The target was a PadR transcription regulator N-terminal domain-containing protein from Enterococcaceae, and the binder was a nanobody of 113 residues. Every structure and binding outcome here came from computation, and nothing was measured.

Target sequence: MKSNQLPLTETVFYLLIAFSEPIYGYLAIKKIEELSQREVRIAAGTMYGAIENFLKLDMLQQLSSNNERRKIYQTTKYGKQILEAEVLRMQHCINIFDSNNRGEKNEETI

Starting nanobody: EVQLVESGGGVVQPGGSLRLSCVASRILDDDTQMAWYRQTPGNQRDWLATIMPGDKTFYADSVKGRFTVSRDNAKNTVYLQMNSLRPEDTALYYCRDSASVYWGQGTLVTVSS

In silico complex, binder last:
Amino acid sequence: MKSNQLPLTETVFYLLIAFSEPIYGYLAIKKIEELSQREVRIAAGTMYGAIENFLKLDMLQQLSSNNERRKIYQTTKYGKQILEAEVLRMQHCINIFDSNNRGEKNEETI
Amino acid sequence: EVQLVESGGGVVQPGGSLRLSCVASRILDDDTQMAWYRQTPGNQRDWLATIMPGDKTFYADSVKGRFTVSRDNAKNTVYLQMNSLRPEDTALYYCRDSASVYWGQGTLVTVSS
């Protein structure tokens, strides 16, 4: 059985960040390109598929009415908790890497 | 490079009002979405308010009914009118283009008797 909550894919990670405030979907794509220094480009179909899953999982909320052509979304409290858990997981990975390499530099004291 | 300059912060008593301004270095257009955030020491920035193209607005529950965001695109300026200020509103306040990653220097608001 696979869990798609953690670890987050790169796409899911950036989307949750981009929706931290209310934002139109097309602007979220632009924001992700800026955040990733243009290394992450998300096709609109991929984004809207992820949004649908986020809505089902209560990780994202729609703030616009269903009658509006442009939809506005924001990460929920639950979605933010998932994002923060992923950040902690990645910090632990960085800490493990640093622990394995720290002794070489710190042990060169005279 | 996009610069944002926040101003209008200061010291005010509880129940008081302040109007913050945010001037952008480039032209704000019909597709520009702007937001206000605030930050206390040791904490992440908290989203407060967003103004969309067409002037639709959204607010965090903590400020709804007390704060009003508006903009004047002819002046490249976004405003935050803050009424009924409380000590917990003390923070450094920032504006940002919602599609951008840029942060200005912020403007300090202190609510204290």

Residues are numbered sequentially along each chain, without an antibody numbering scheme. The starting design sat over a target loop running from Glu21 to Tyr24. The binder's Tyr37, Arg96 and Ser98 made polar contacts with Glu21, its Gln33 hydrogen-bonded to the backbone of Pro22, and its Trp47 lay against both of those target residues. On one side, CDR2 covered the target's Tyr24, Leu63 and Ile72 and paired Lys56 with the target's Glu68. On the other, CDR3 reached the helix bearing Lys31, Glu34 and Leu35.

Each step mutated the parent, meaning the best design up to that point, and was judged against it.

## Step 1: V101T

Val101 in CDR3, which rested against the target's Glu34 and Leu35, became threonine. The predicted effect was neutral, and the parent was kept. Threonine touched the same residues, probably because it shares valine's branched shape.

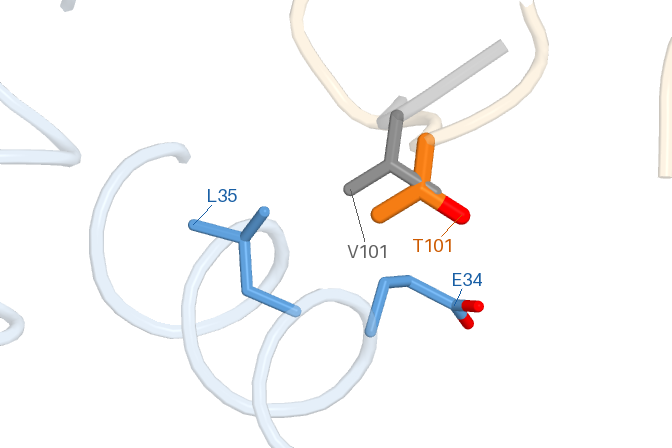
V101T beside the target's Glu34 and Leu35, with the old side chain in gray, the new one in orange and target residues in blue. Dashes in these pictures mark polar contacts in a single prediction; a bond that most other predictions lack is treated as absent in the text.

## Step 2: M52T

Met52 in CDR2 lay against the target's Tyr24 and Ile72 and was shortened to threonine. Predicted binding was essentially unchanged, so methionine stayed. Threonine kept Tyr24 but lost Ile72, suggesting that methionine's longer reach added little in this parent.

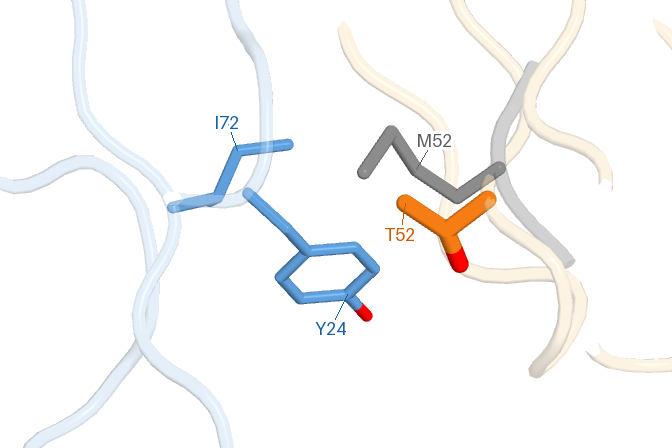
M52T with the target's Tyr24 and Ile72.

## Step 3: S98D

Aspartate replaced Ser98, a CDR3 residue hydrogen-bonded to the target's Glu21. The variant was a far poorer predicted binder and was dropped. Asp98 lost that bond and only grazed the target's Lys31, while the binder's Gln33 came off Leu27 and its Val101 came off Glu34. Trading a hydrogen-bond donor for a negative charge beside a glutamate probably unsettled the surrounding interface.

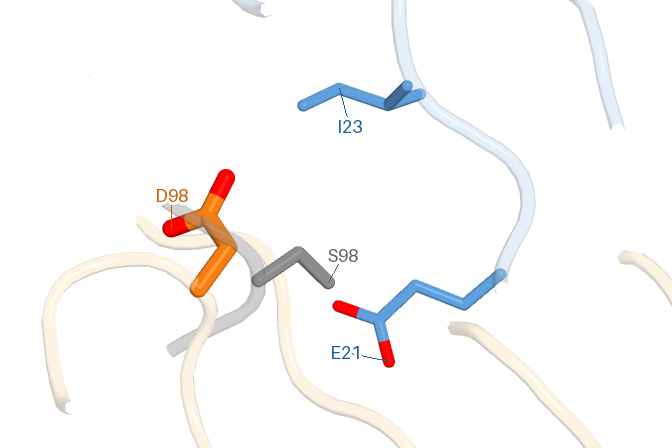
S98D with the target's Glu21 and Ile23.

## Step 4: D31Y

Asp31 in CDR1, which only brushed the target's Arg70, became tyrosine. The variant was expected to bind about as well as the parent and was not kept. The new ring lay against the target's Tyr26, but this peripheral contact seemed to be worth little.

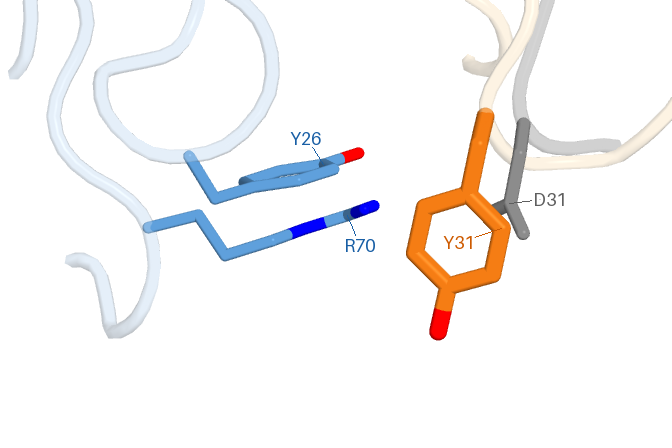
D31Y with the target's Tyr26 and Arg70.

## Step 5: Q33W

Gln33 in CDR1 hydrogen-bonded to the backbone of the target's Pro22 and leaned on Ile23 and Leu27. With tryptophan there, the design was expected to be a weaker binder, and it was set aside. The nonpolar contacts survived, but the backbone bond went, as did the bond from the binder's Ser98 to Glu21. The bulky indole may have disturbed that neighboring interaction.

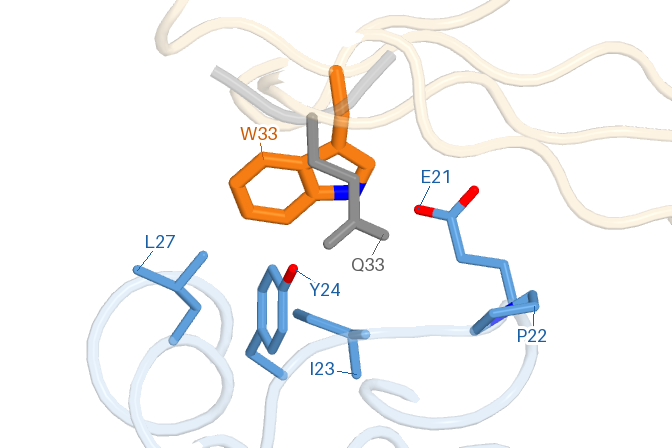
Q33W with the target's Glu21 to Tyr24 loop and Leu27.

## Step 6: A99S

Ala99 in CDR3, in slight contact with the target's Leu27, Lys30, Lys31 and Glu34, became serine. Predicted binding held level, and the parent stood. Serine skimmed the same charged residues but not Leu27, and its hydroxyl apparently found no steady partner.

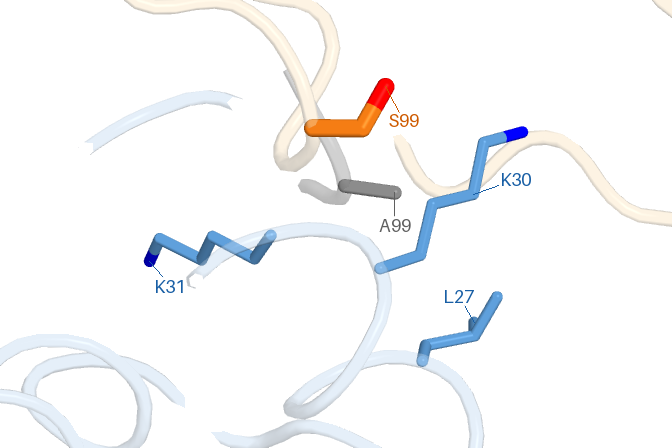
A99S with the target's Leu27, Lys30 and Lys31.

## Step 7: D31E

The binder's Asp31, at the fringe of the target's Arg70, was lengthened to glutamate. The predicted effect was negligible, so aspartate remained. Glu31 formed a salt bridge with Arg70 and a hydrogen bond to the target's Tyr26. Such bonds at an interface edge may barely repay the cost of displacing water and ordering a flexible side chain.

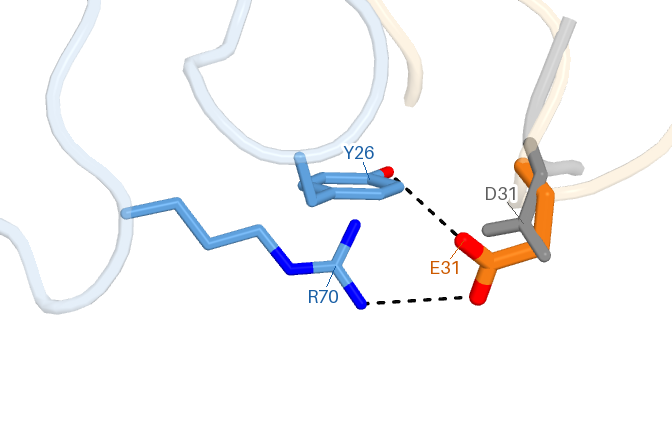
D31E with the target's Tyr26 and Arg70.

## Step 8: S100N

Ser100 in CDR3 had no lasting contact with the target and was changed to asparagine. The variant was neither a better nor a poorer predicted binder and was not adopted. Asparagine also stayed clear of the target, which probably explains the indifference.

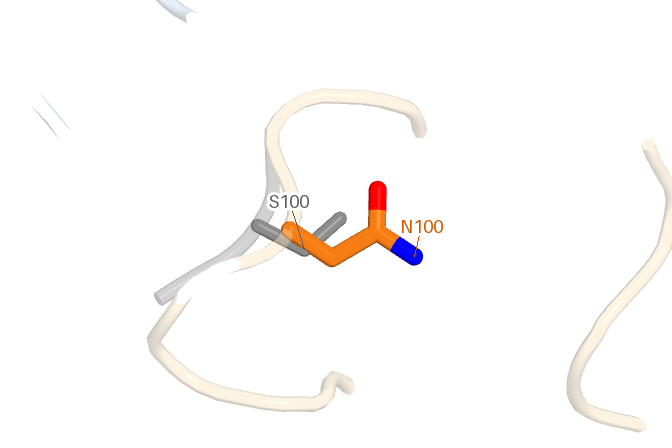
S100N, with no target residue near enough to be drawn.

## Step 9: F58A

Phe58 in CDR2, which spanned the target's Pro22, Leu63 and Ile72, was cut back to alanine. The predicted effect was negative, and phenylalanine was retained. Alanine reached only Pro22, and a new contact between the binder's Ala99 and the target's Lys30 did not compensate. The ring's coverage of this hydrophobic patch was the likely loss.

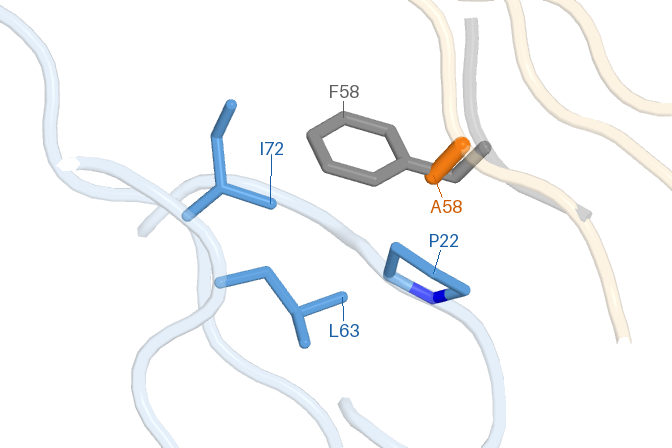
F58A with the target's Pro22, Leu63 and Ile72.

## Step 10: Q33Y

Tyrosine replaced the binder's Gln33, which held the target's Pro22 backbone and touched Ile23 and Leu27. This design was expected to bind much like the parent, which stayed in place. Tyrosine kept the nonpolar contacts and lost the backbone bond, while the binder's Trp47 gained the target's Gln74. Unlike tryptophan, it spared the bond from Ser98 to Glu21, so losing the backbone bond was probably not the whole problem in step 5.

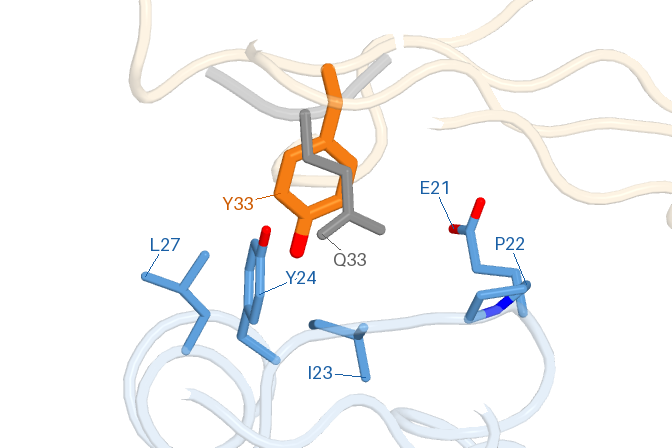
Q33Y with the target's Glu21 to Tyr24 loop and Leu27.

## Step 11: T50K

Thr50 in CDR2, lightly touching the target's Glu21 and Pro22, became lysine. A much weaker binder was predicted, and the mutation was discarded. The new contacts looked attractive: lysine formed a salt bridge with Glu21, lay against Pro22 and took over the Pro22 backbone bond from the binder's Gln33. The contacts alone did not explain so large a drop, though burying a long, charged side chain in the middle of the interface may have been costly.

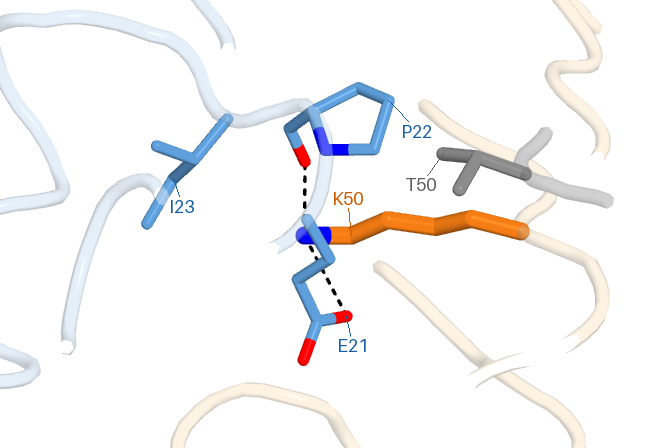
T50K with the target's Glu21, Pro22 and Ile23.

## Step 12: A99Q

Glutamine replaced the binder's Ala99, which sat loosely by the target's Leu27, Lys30, Lys31 and Glu34. Predicted binding hardly moved, and alanine stayed. Glutamine only skimmed Lys30 and Glu34, and the binder's Gln33 lost Leu27. The extra length seemed to offer no useful grip.

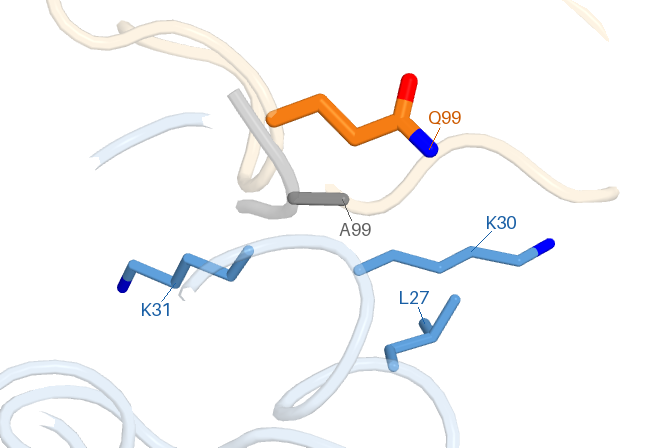
A99Q with the target's Leu27, Lys30 and Lys31.

## Step 13: A99K

The same Ala99, loosely facing the target's helix from Leu27 to Glu34, became lysine. The variant was a comparable predicted binder and was not carried forward. Lysine lay against Leu27 without forming a salt bridge to Glu34. The position appeared open enough to accept quite different side chains.

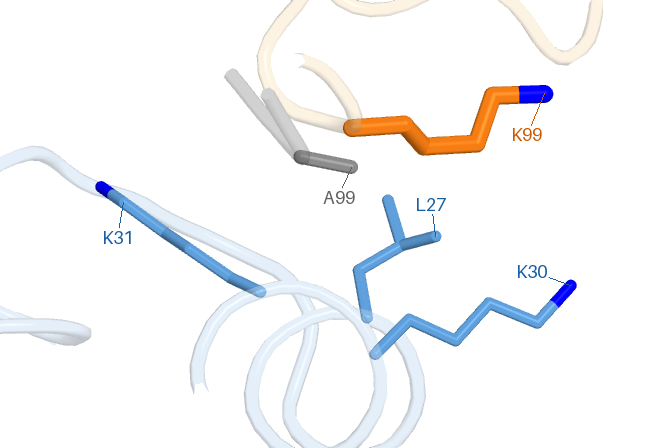
A99K with the target's Leu27, Lys30 and Lys31.

## Step 14: M52W

The binder's Met52, against the target's Tyr24 and Ile72, was enlarged to tryptophan. The predicted effect was strongly negative, and the parent was kept. The complex could not be modelled reliably, so no new contacts could be assigned. A site that accepted methionine and threonine may have lacked room for a rigid indole.

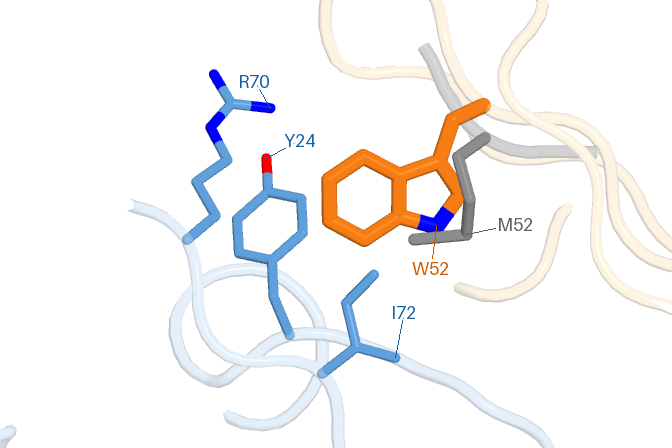
M52W with the target's Tyr24, Arg70 and Ile72.

## Step 15: R96Y

Arg96 in CDR3 formed a salt bridge with the target's Glu21 but also lay near the like charge of Lys31. Changing it to tyrosine gave a better predicted binder, which became the parent. The ring rested against both Glu21 and Lys31. The binder's Gln33 gained a hydrogen bond to Glu21 as Tyr37 lost its own, and Val101 reached Lys31. Relief of the repulsion, together with the new packing, probably outweighed the lost salt bridge.

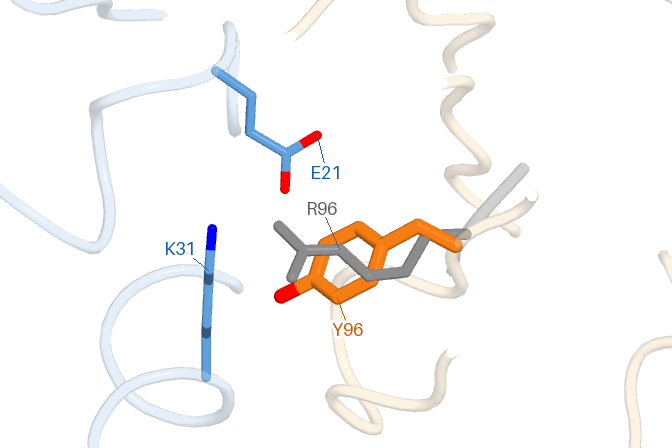
R96Y with the target's Glu21 and Lys31.

## Step 16: M52T

In the Tyr96 parent, Met52 touched the target's Ile23, Tyr24 and Ile72, and it was again changed to threonine. The result was expected to be a stronger binder and was carried forward. Thr52 touched only Tyr24, while the binder's Thr50 gained a hydrogen bond to Glu21. The smaller residue may have let CDR2 settle differently against the loop. Since this mutation was neutral in step 2, its value seemed to depend on Tyr96.

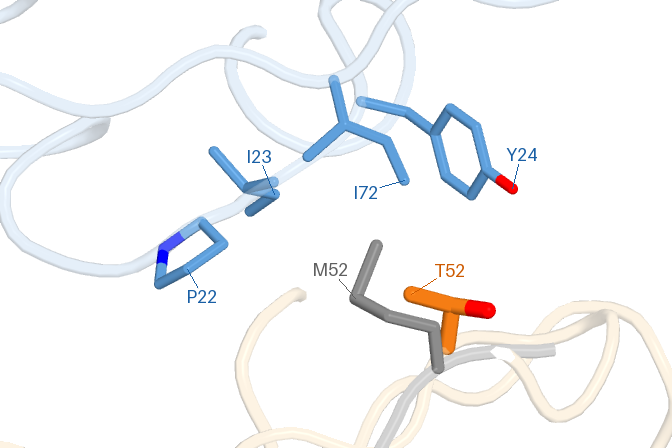
M52T with the target's Pro22, Ile23, Tyr24 and Ile72.

## Step 17: P53D

Pro53 in CDR2, lying against the target's Tyr24 and Leu27, became aspartate. This was a poorer predicted binder, so proline stayed. Aspartate gave up those contacts for a salt bridge with the target's Arg70, and the binder's Tyr96 came off Lys31. The charge pair probably could not replace proline's nonpolar packing and its stiffening of the loop.

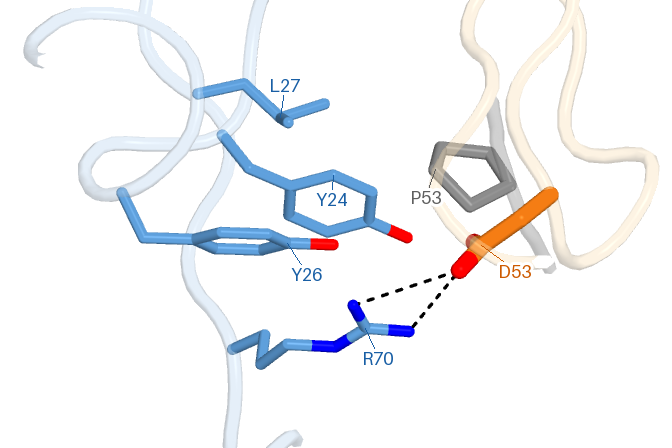
P53D with the target's Tyr24, Tyr26, Leu27 and Arg70.

## Step 18: Q33N and A99P

The binder's Gln33, hydrogen-bonded to the target's Glu21 and Pro22 backbone and touching Ile23, became asparagine. At the same time Ala99, loosely near the target's Leu27, Lys30, Lys31 and Glu34, became proline. The predicted effect was positive, and both mutations entered the parent.

Asn33 kept the Pro22 bond and the Ile23 contact, and Pro99 settled on Leu27. Around the target's Glu21, the binder's Tyr37 regained its hydrogen bond and Ala35 made contact, while the bonds from positions 33 and 50 disappeared. A shorter amide may have fitted better, and proline may have steadied CDR3, but neither mutation was tested alone, so the credit could not be divided.

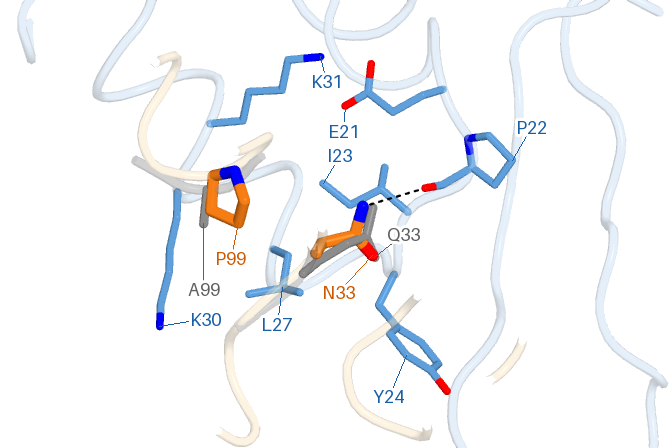
Q33N and A99P with the target's Glu21 to Tyr24 loop, Leu27, Lys30 and Lys31.

## Step 19: A35R

Ala35 in CDR1, now resting on the target's Glu21, became arginine. The variant was expected to be a far weaker binder and was rejected. No trustworthy binding arrangement emerged. Despite its complementary charge, arginine was probably too large for the space beside Glu21.

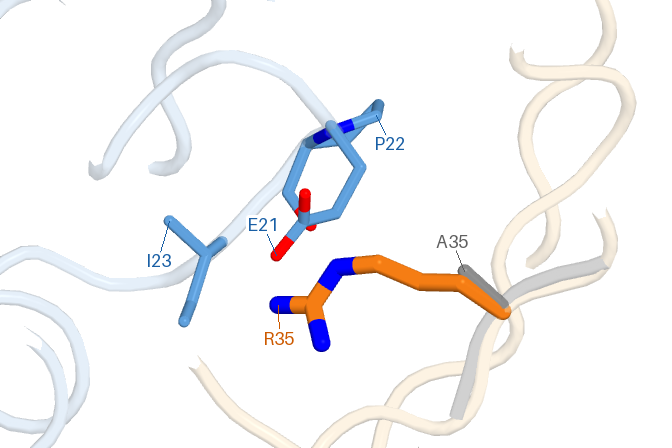
A35R laid onto the parent's pose, with the target's Glu21, Pro22 and Ile23.

## The resulting design

The best design was that of step 18, carrying Q33N, M52T, R96Y and A99P. It was a far better predicted binder than the starting nanobody, with a confidently modelled interface. In that model, the binder's Thr52 touched Ile72 rather than Tyr24, and its Asp31 paired with the target's Lys30.

Final nanobody: EVQLVESGGGVVQPGGSLRLSCVASRILDDDTNMAWYRQTPGNQRDWLATITPGDKTFYADSVKGRFTVSRDNAKNTVYLQMNSLRPEDTALYYCYDSPSVYWGQGTLVTVSS

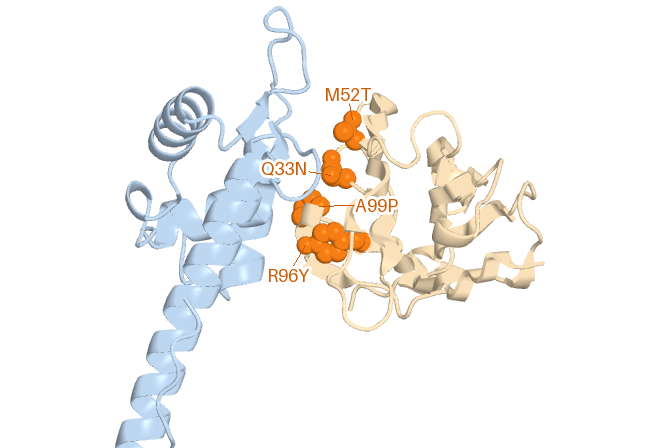
The whole final complex, with the target in pale blue, the binder in pale orange and side chains that differ from the start as orange spheres.

## What the target wants

The predictions favored a close fit of neutral side chains around the target's Glu21 and Pro22. On the binder, Tyr37 and Ser98 supplied hydrogen bonds to Glu21, Ala35 and Thr50 stayed small, Trp47 provided packing, and Asn33 held the Pro22 backbone. At position 96, tyrosine was preferred to a positive charge near the target's Lys31.

On the flanks, they favored nonpolar coverage: Phe58 over the target's Pro22, Leu63 and Ile72, and Pro53 against Tyr24 and Leu27. A compact threonine suited position 52 once Tyr96 was present, and Pro99 on Leu27 was favored in combination with Asn33. Val101 covered the target's helix and Lys56 kept its bridge to Glu68, though the latter was never varied. Binder positions 31, 100 and 101 were indifferent to the mutations tried.

The predictions argued against an acid at binder position 98, long basic residues at 35 or 50, tryptophan at 33 or 52, and giving up the packing at 53 or 58. New salt bridges from positions 31, 50 and 53 never improved predicted binding, so fit around the target's loop appeared to matter more than added charge pairs.